Student: Which surface of the target does this binder cover? The target is a bacterial lysozyme: MNLDLLKKELVRDEDERLKPYRCTAGKLTIGVGRNLDDVGLSVDESAYLLGNDIARVMAELDKALPWWRGLSEVRQRALANMAFNLGVPRLKGFARMLAALQAGQWDEAATQALASKWAVQVGDRAKRIATMIKEG

The starting design is a 79-residue minibinder: MSARERREAREALARALARGLRRQARRVRLTRVERIYIQLFLSTPPEEKDDQFVDEGVEVLAELAEALRRGRVGGRHAR

Predicted complex (target, then binder):
């Protein structure tokens, strides 16, 4: 079977939709006819998306917070985790935390991370991230 | 006033405080964190600040301005 021709035919017939939509049967669908309700994602597909999403977050951090690469590897992971969860625009509003991070005031940065509505909403995640910031 | 207009007015107030504090930094010792915070606030366009950022700015910058006006506790001196 010619897979290249089949791929082209399927993209033509199913369309490629990069945002979720409901197909004619009412199923949540994305991409080239991928039924999320019934098929979902494989582990390998999930890992591929995660790699892409991390790369996007890191590129956004490079632009918004160019000093962030100077942090320890542990503190970089803490900041990227927050950015992944919040989005970089919302992360920029953690101005006390960011100022403390840039100044090397790790205890103050951890305190400010925990003093947020985000910290209340995500619970233990915020505590783990604050520990990474403090102890990095 | 709409919620948006109130936020814009509060941002403008905080920005004025930040500019005043930056101007005073020649004569008043600010901590490194305080200097970086003021710079972050002034370098971020008003339209890129969400409500949390603006509200924090009003609180932080007003408190800093007040502390410098009274003289700083813990060994730092205004003037």
């Amino acid at each position: 079977m010619n897979l290249d021709l089949l791929k082209k035919e399927l993209v033509r017939d199913e369309d490629e939709r990069l945002k979720p939509y409901r197909c004619t049967a009412g199923k949540l669908t994305i991409g080239v006819g991928r039924n999320l309700d019934d098929v979902g994602l494989s582990v390998d597909e999930s890992a591929y998306l995660l790699g892409n999403d991390i790369a996007r977050v890191m590129a956004e951090l490079d632009k918004a917070l160019p000093w962030w690469r100077g942090l320890s590897e542990v503190r970089q992971r803490a900041l990227a985790n927050m950015a992944f969860n919040l989005g970089v625009p919302r992360l920029k509003g953690f101005a006390r935390m960011l100022a403390a991070l840039q100044a090397g005031q790790w205890d103050e940065a951890a305190t400010q991370a925990l003093a947020s509505k985000w910290a209340v909403q995500v619970g233990d995640r915020a505590k783990r991230i604050a520990t990474m910031i403090k102890e990095g | 006033m709409s919620a948006r207009e109130r936020r814009e007015a509060r941002e403008a107030l905080a920005r004025a405080l930040a500019r005043g504090l930056r101007r005073q930094a020649r004569r008043v010792r600010l901590t490194r964190v305080e200097r970086i915070y003021i710079q972050l606030f002034l370098s971020t366009p008003p339209e890129e600040k969400d409500d949390q950022f603006v509200d924090e700015g009003v609180e932080v910058l007003a408190e800093l301005a007040e502390a410098l006006r009274r003289g700083r506790v813990g060994g730092r001196h205004a003037r």

Tutor: It covers a mostly helical patch running from R90 to Q105 of the target. All structures and binding effects here are computed predictions, with no experimental measurement behind them.

From the binder's second helix, R32, V33, I36, Y37 and L40 lie over a surface built around target A95, A99 and A103. From its third helix, F53 rests on target K92, G93 and A95, while E56 and V60 meet target R96. Binder loop residues E48 and D50 form salt bridges with target K92 and R90, respectively. Each candidate is compared with the parent sequence, meaning the best design so far.

Student: My colleague thinks the candidate with I36W, Q52Y and F53Q binds more poorly than the parent sequence. Is that true?

Tutor: Yes, predicted binding is far weaker. In the parent, binder I36 sits against target A99, Q102 and A103, F53 covers target G93 and its neighbours, and Q52 only grazes the surface. The candidate has no reliable placement, so its new contacts are unknown. Crowding at 36 or losing the ring at 53 could be responsible.

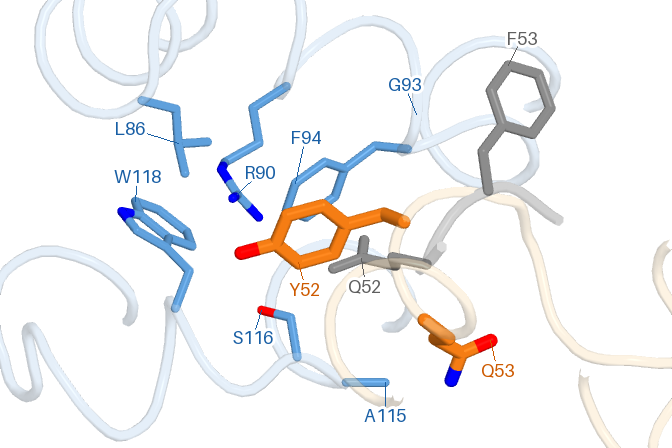
Binder Q52Y and F53Q near target R90, G93 and F94, with old side chains gray, new ones orange and target residues blue. In every panel, a dashed line is a polar contact in that particular model; the description keeps to bonds found in a majority of the models.

Student: So if I introduce R32P and E59D, does binding go down?

Tutor: Yes, it is predicted to drop. Binder R32 normally leans on target A103, and E59 just brushes target R96. No clear complex emerges after the substitutions. Proline lacks a backbone amide hydrogen and may disturb the second helix, though its effect isn't isolated.

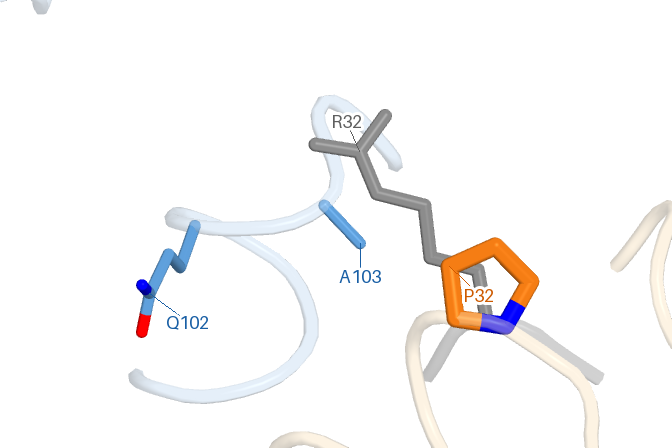
Binder R32P beside target Q102 and A103.

Student: What happens to binding if we go with F53V, E56D and E59M?

Tutor: It gets much weaker in the model, and the binder's position becomes uncertain. Binder E56 hydrogen-bonds to the backbone of target R96, and aspartate, one carbon shorter, may fall short. Valine would also cover less of target K92, G93 and A95 than phenylalanine does.

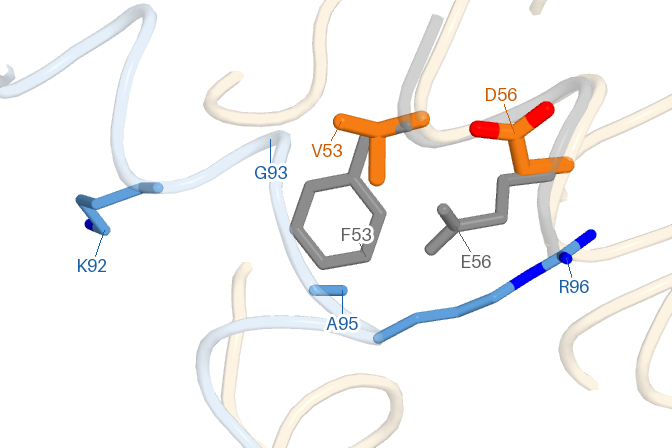
Binder E56D and F53V, overlaid on the parent's pose, with target K92, G93, A95 and R96.

Student: How's binding affected by R32L, D50N and V60L?

Tutor: Negatively, by prediction. Neutral asparagine cannot keep binder D50's salt bridge to target R90, and the leucines reshape side chains that touch target A103 and R96. Without a trustworthy structure, I can't say which matters most.

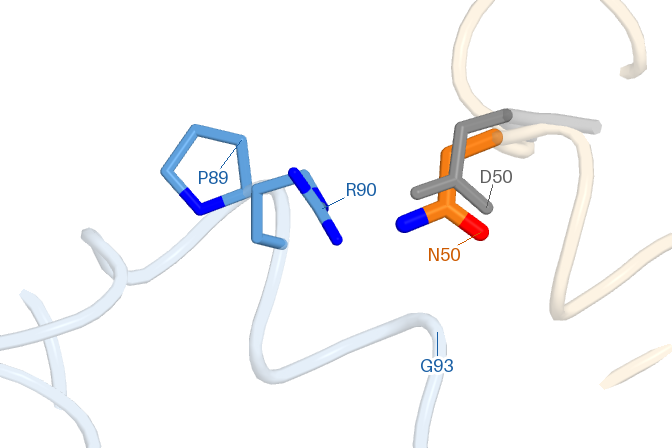
Binder D50N, overlaid on the parent's pose, with target P89, R90 and G93.

Student: Is I36V with Y37K an upgrade?

Tutor: No, a large predicted downgrade, with no settled binding mode. Binder Y37 lies across target A95, R96 and A99. Lysine would replace that ring with a positive charge near the arginine, while valine trims the neighbouring nonpolar contact.

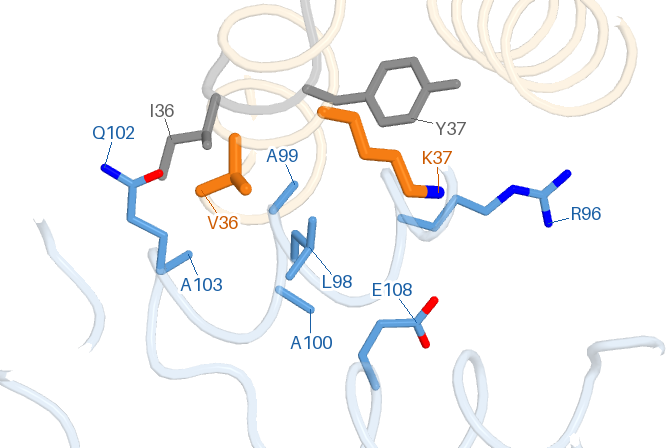
Binder Y37K and I36V, overlaid on the parent's pose, with target R96, A99, Q102 and A103.

Student: Is my colleague right that Y37E with E59Y binds more poorly than the parent sequence?

Tutor: Yes, far more poorly in the prediction, which cannot place the binder firmly. Both charges at binder 37 have now fared badly, suggesting that the ring's packing on target A95 and R96 matters, although each came with another substitution.

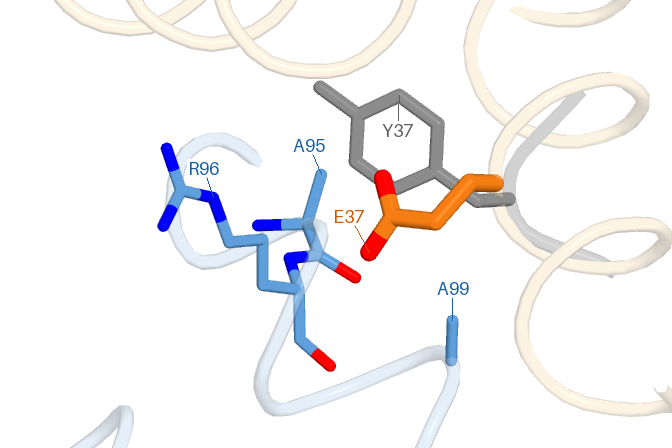
Binder Y37E, overlaid on the parent's pose, with target A95, R96 and A99.

Student: If I introduce Y37W and E56H, does binding go down?

Tutor: Yes, computed binding drops sharply, leaving no dependable contacts to inspect. Tryptophan is aromatic but may be too bulky here, and histidine may not reproduce binder E56's hydrogen bond to the backbone of target R96.

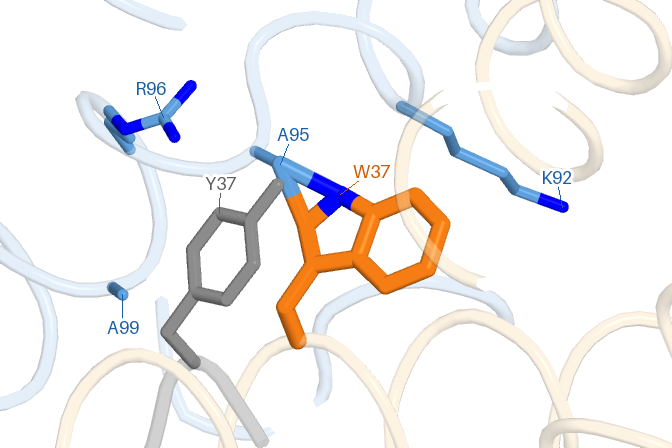
Binder Y37W near target K92, A95, R96 and A99.

Student: What happens with F53Y, D55E and E59R?

Tutor: Predicted binding improves greatly, and this becomes the parent sequence. Binder Y53 covers target K92, G93 and A95, as phenylalanine did. Position 55 has no steady target contact before or after, and 59 still only skims target R96.

The differences appear nearby: binder Q52 now packs against target F94, and E56 gains a hydrogen bond to the backbone of target A95, while Y37 loses target A99. The third helix may sit better, but no single substitution can take the credit.

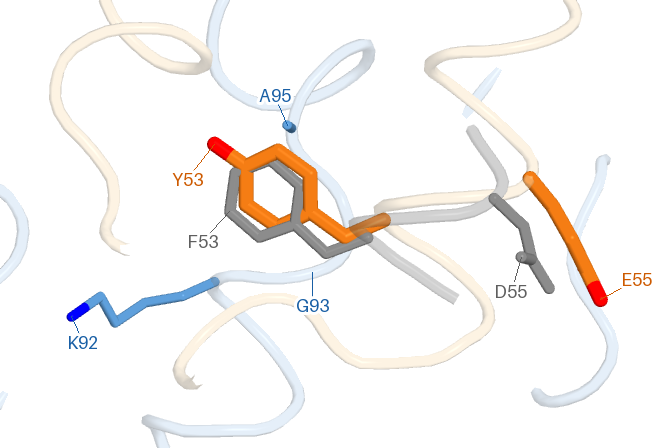
Binder F53Y and D55E, shown with target K92, G93 and A95.

Student: How's binding affected by E48P, E56D and E63F?

Tutor: Very negatively, according to the model, which finds no convincing arrangement. The substitutions remove the charges behind two salt bridges, binder E48 to target K92 and binder E63 to target R96. They also shorten the side chain that reaches the target's backbone.

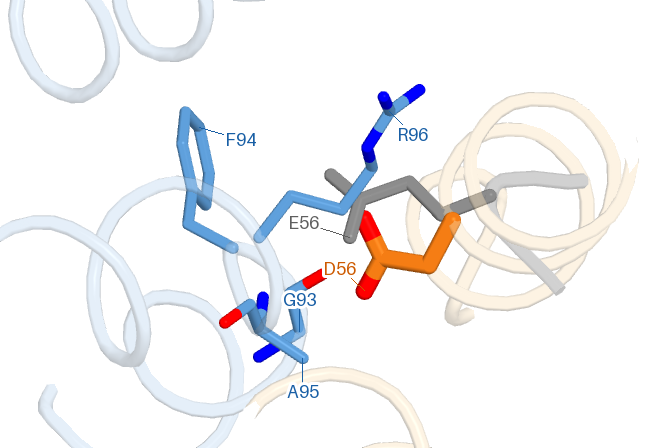
Binder E56D, overlaid on the parent's pose, with target G93, F94, A95 and R96.

Student: Is the combination of V33A, Y37F and E56T an upgrade?

Tutor: No, a steep downgrade is predicted. Binder V33 nestles against target A99, A100 and Q105, where alanine would fill less space. Threonine probably lacks the reach for E56's hydrogen bonds. These are inferences from the parent, since the candidate's placement is unresolved.

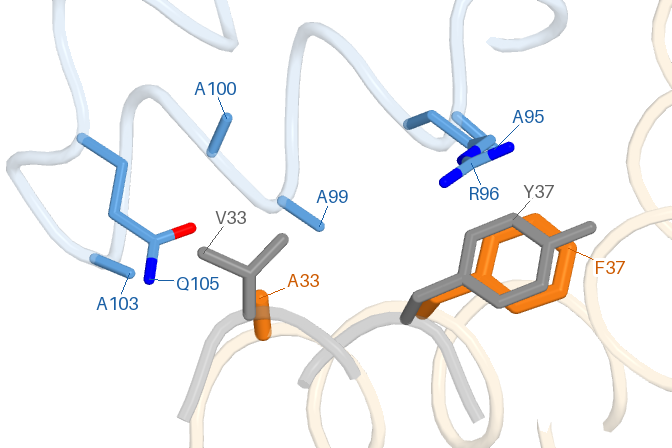
Binder V33A and Y37F near target A95, R96, A99, A100 and Q105.

Student: My colleague expects Y37F, Y53F and E56Q together to weaken binding. What is your opinion?

Tutor: Predicted binding is comparable, so the parent sequence stays. Binder F37 keeps its contacts with target A95 and R96, and Q56 still hydrogen-bonds to the backbone of both. F53 loses target K92 and Q56 loses target F94, while binder Q52 gains a hydrogen bond to the backbone of target G93. Glutamine is as long as glutamate, so reach seems to count for more than charge at 56.

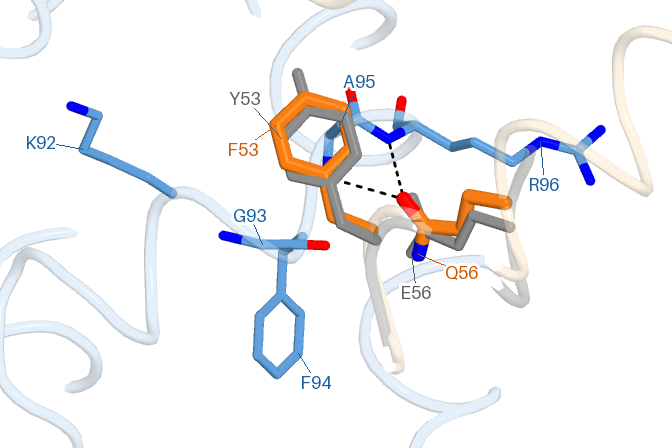
Binder E56Q and Y53F beside target K92 through R96.

Student: So if I introduce I36P, Y37F and G71R, does binding go down?

Tutor: Yes, it falls a long way in the model, and no defined complex remains. Y37F was just tolerated in other company, and binder G71 has no steady target contact. Suspicion therefore falls on proline, which could kink the helix where I36 meets target A99, Q102 and A103.

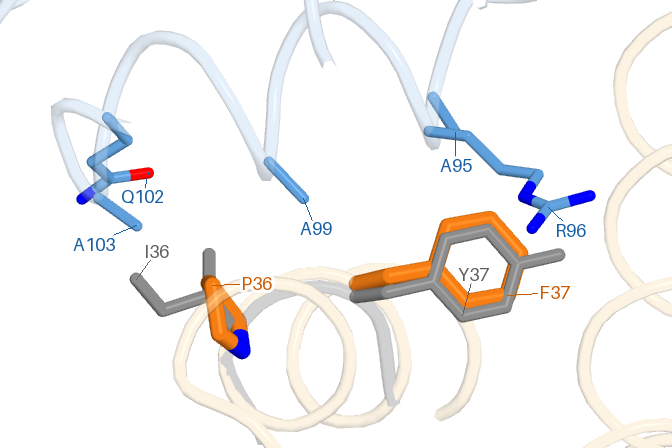
Binder I36P and Y37F, overlaid on the parent's pose, with target A95, R96, A99, Q102 and A103.

Student: What happens if we go with I36S and V60E?

Tutor: Binding is expected to get far weaker, and the new contacts can't be read reliably. Small, polar serine would cover target A99 and A103 poorly. Glutamate at binder 60 might seem to suit target R96, but it replaces a valine that packs against that residue, and it doesn't rescue the pair.

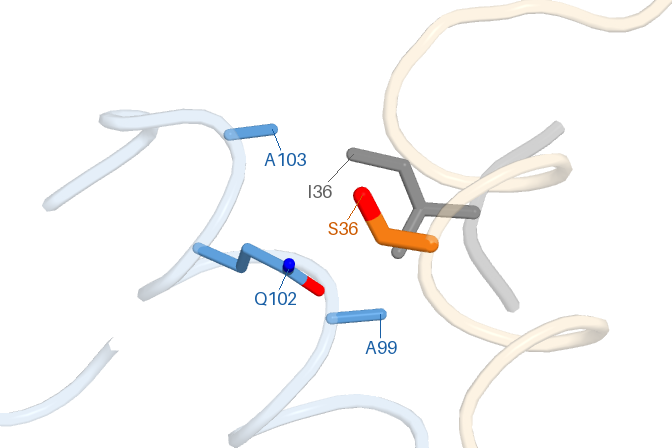
Binder I36S facing target A99, Q102 and A103.

Student: How's binding affected by R32Y and V33N?

Tutor: The predicted effect is strongly negative, with the docking left in doubt. In this parent, binder R32 hydrogen-bonds to the backbone of target A103, which tyrosine may not manage. Asparagine would put a polar amide against the methyl groups of target A99 and A100, which cannot replace the water it gives up.

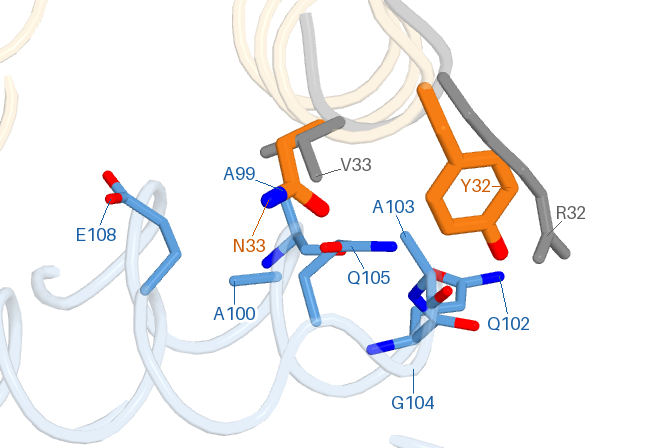
Binder V33N and R32Y, overlaid on the parent's pose, with target A99, A100, A103 and Q105.

Student: Is R59E with R76A an upgrade?

Tutor: Yes, a predicted upgrade, and both substitutions pass into the parent sequence. Binder R59 hardly met target R96 and shared its charge, whereas E59 forms a salt bridge with it. Position 76 makes no steady target contact either way, so the bridge is the likelier explanation, though it isn't isolated. This restores the starting glutamate, which originally only brushed that arginine, so its contribution seems to depend on its surroundings.

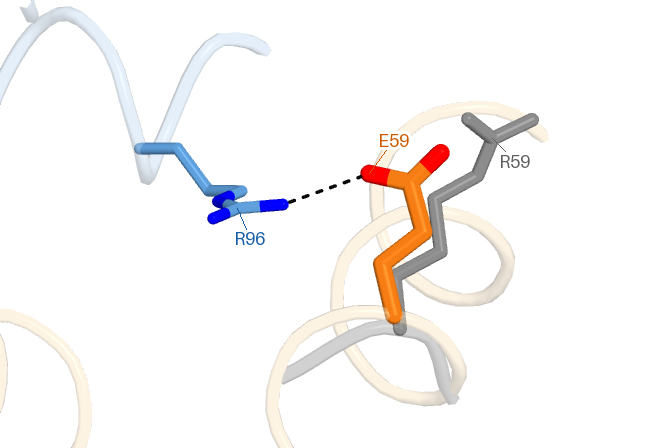
Binder R59E beside target R96.

Student: Is it true, as my colleague thinks, that Y53F with E56Q binds more poorly than this parent?

Tutor: No, modelled binding is comparable, and the parent is kept. Binder Q56 again holds the backbone of target A95 and R96 while losing target F94. F53 gives up target K92, and binder Q52 picks up packing on target G93. The hydroxyl at 53 looks dispensable here, which cautions against crediting the earlier gain to F53Y alone.

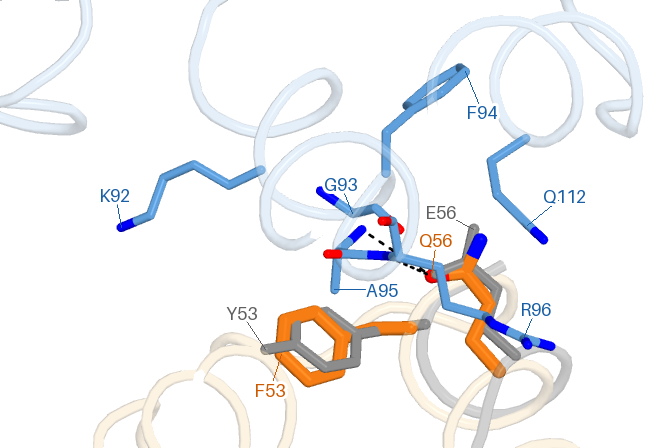
Binder E56Q and Y53F with target K92 through R96 and Q112.

Student: If I introduce Y37F, E56N and E59Q, does binding go down?

Tutor: Yes, a large drop is predicted, without a credible bound structure. Asparagine carries the same amide as the tolerated glutamine on a shorter arm, so it may miss the target's backbone. E59Q also removes a charge that pairs with target R96.

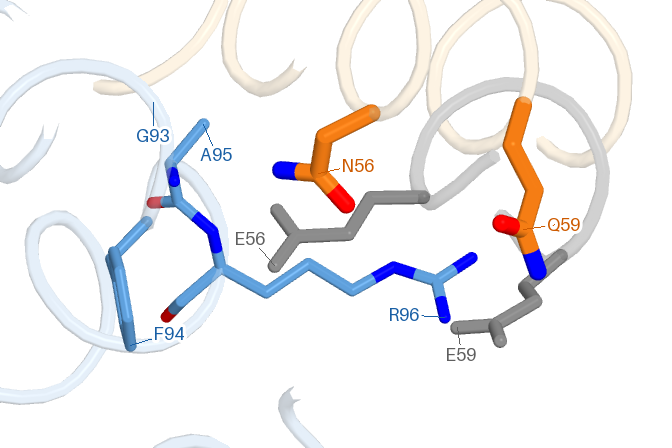
Binder E56N and E59Q near target G93, F94, A95 and R96.

Student: Is the candidate with V33S, Y37Q and E56D an upgrade?

Tutor: No, it is a major computed downgrade, and its orientation is unclear. Polar side chains replace binder V33 and Y37, which cover the target's alanines, and position 56 is shortened again. Any of these could contribute.

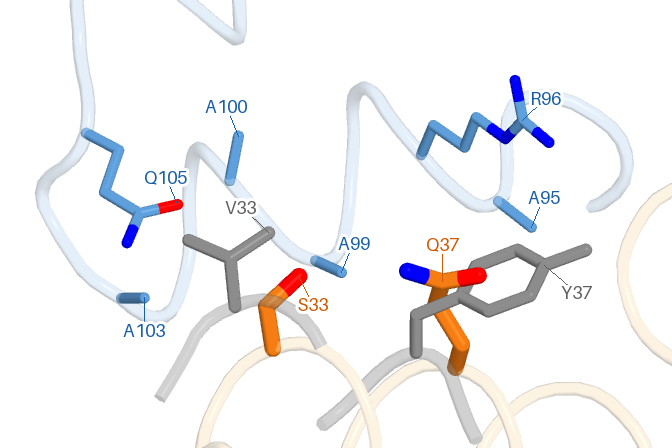
Binder V33S and Y37Q near target A95, R96, A99, A100 and Q105.

Student: Which design comes out best overall?

Tutor: The parent sequence produced by R59E and R76A: MSARERREAREALARALARGLRRQARRVRLTRVERIYIQLFLSTPPEEKDDQYVEEGVEVLAELAEALRRGRVGGAHAR

It differs from the start by F53Y, D55E and R76A, since position 59 returns to glutamate. It is predicted to bind far better than the starting design, with a confidently modelled interface.

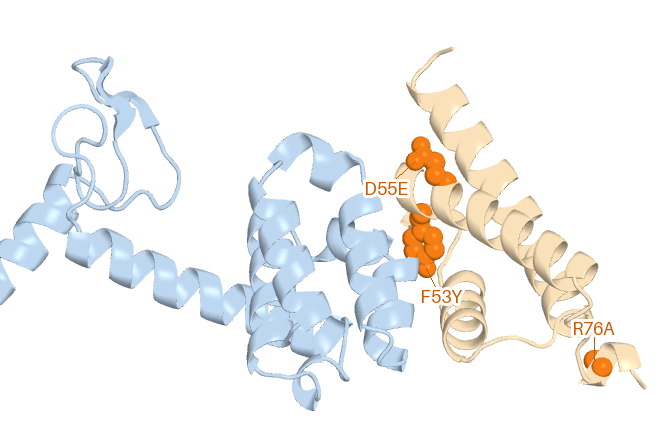
The final complex, with the target pale blue, the binder pale orange and side chains that differ from the start as orange spheres.

Student: So what does this target want from a binder?

Tutor: The predictions favor nonpolar cover over target A95, A99, A100 and A103, supplied by binder V33, I36, L40 and tyrosine or phenylalanine at 37. At the edge, binder R32 bonds to the backbone of target A103.

On the binder's third helix, they favor tyrosine or phenylalanine at 53 over target G93 and A95, with Q52 alongside. Position 56 suits glutamate or glutamine, long enough to hydrogen-bond to the backbone of target A95 and R96. That arginine is also met by binder V60 and by salt bridges from E59 and E63. The starting salt bridges from the binder's loop are absent from the final interface.

They disfavor proline in the second helix, small or polar replacements at 33 and 36, tryptophan at 36 or 37, loss of the ring at 37 or 53, and shorter side chains or histidine at 56. Because every candidate combines substitutions, these preferences are inferred from patterns across the predictions.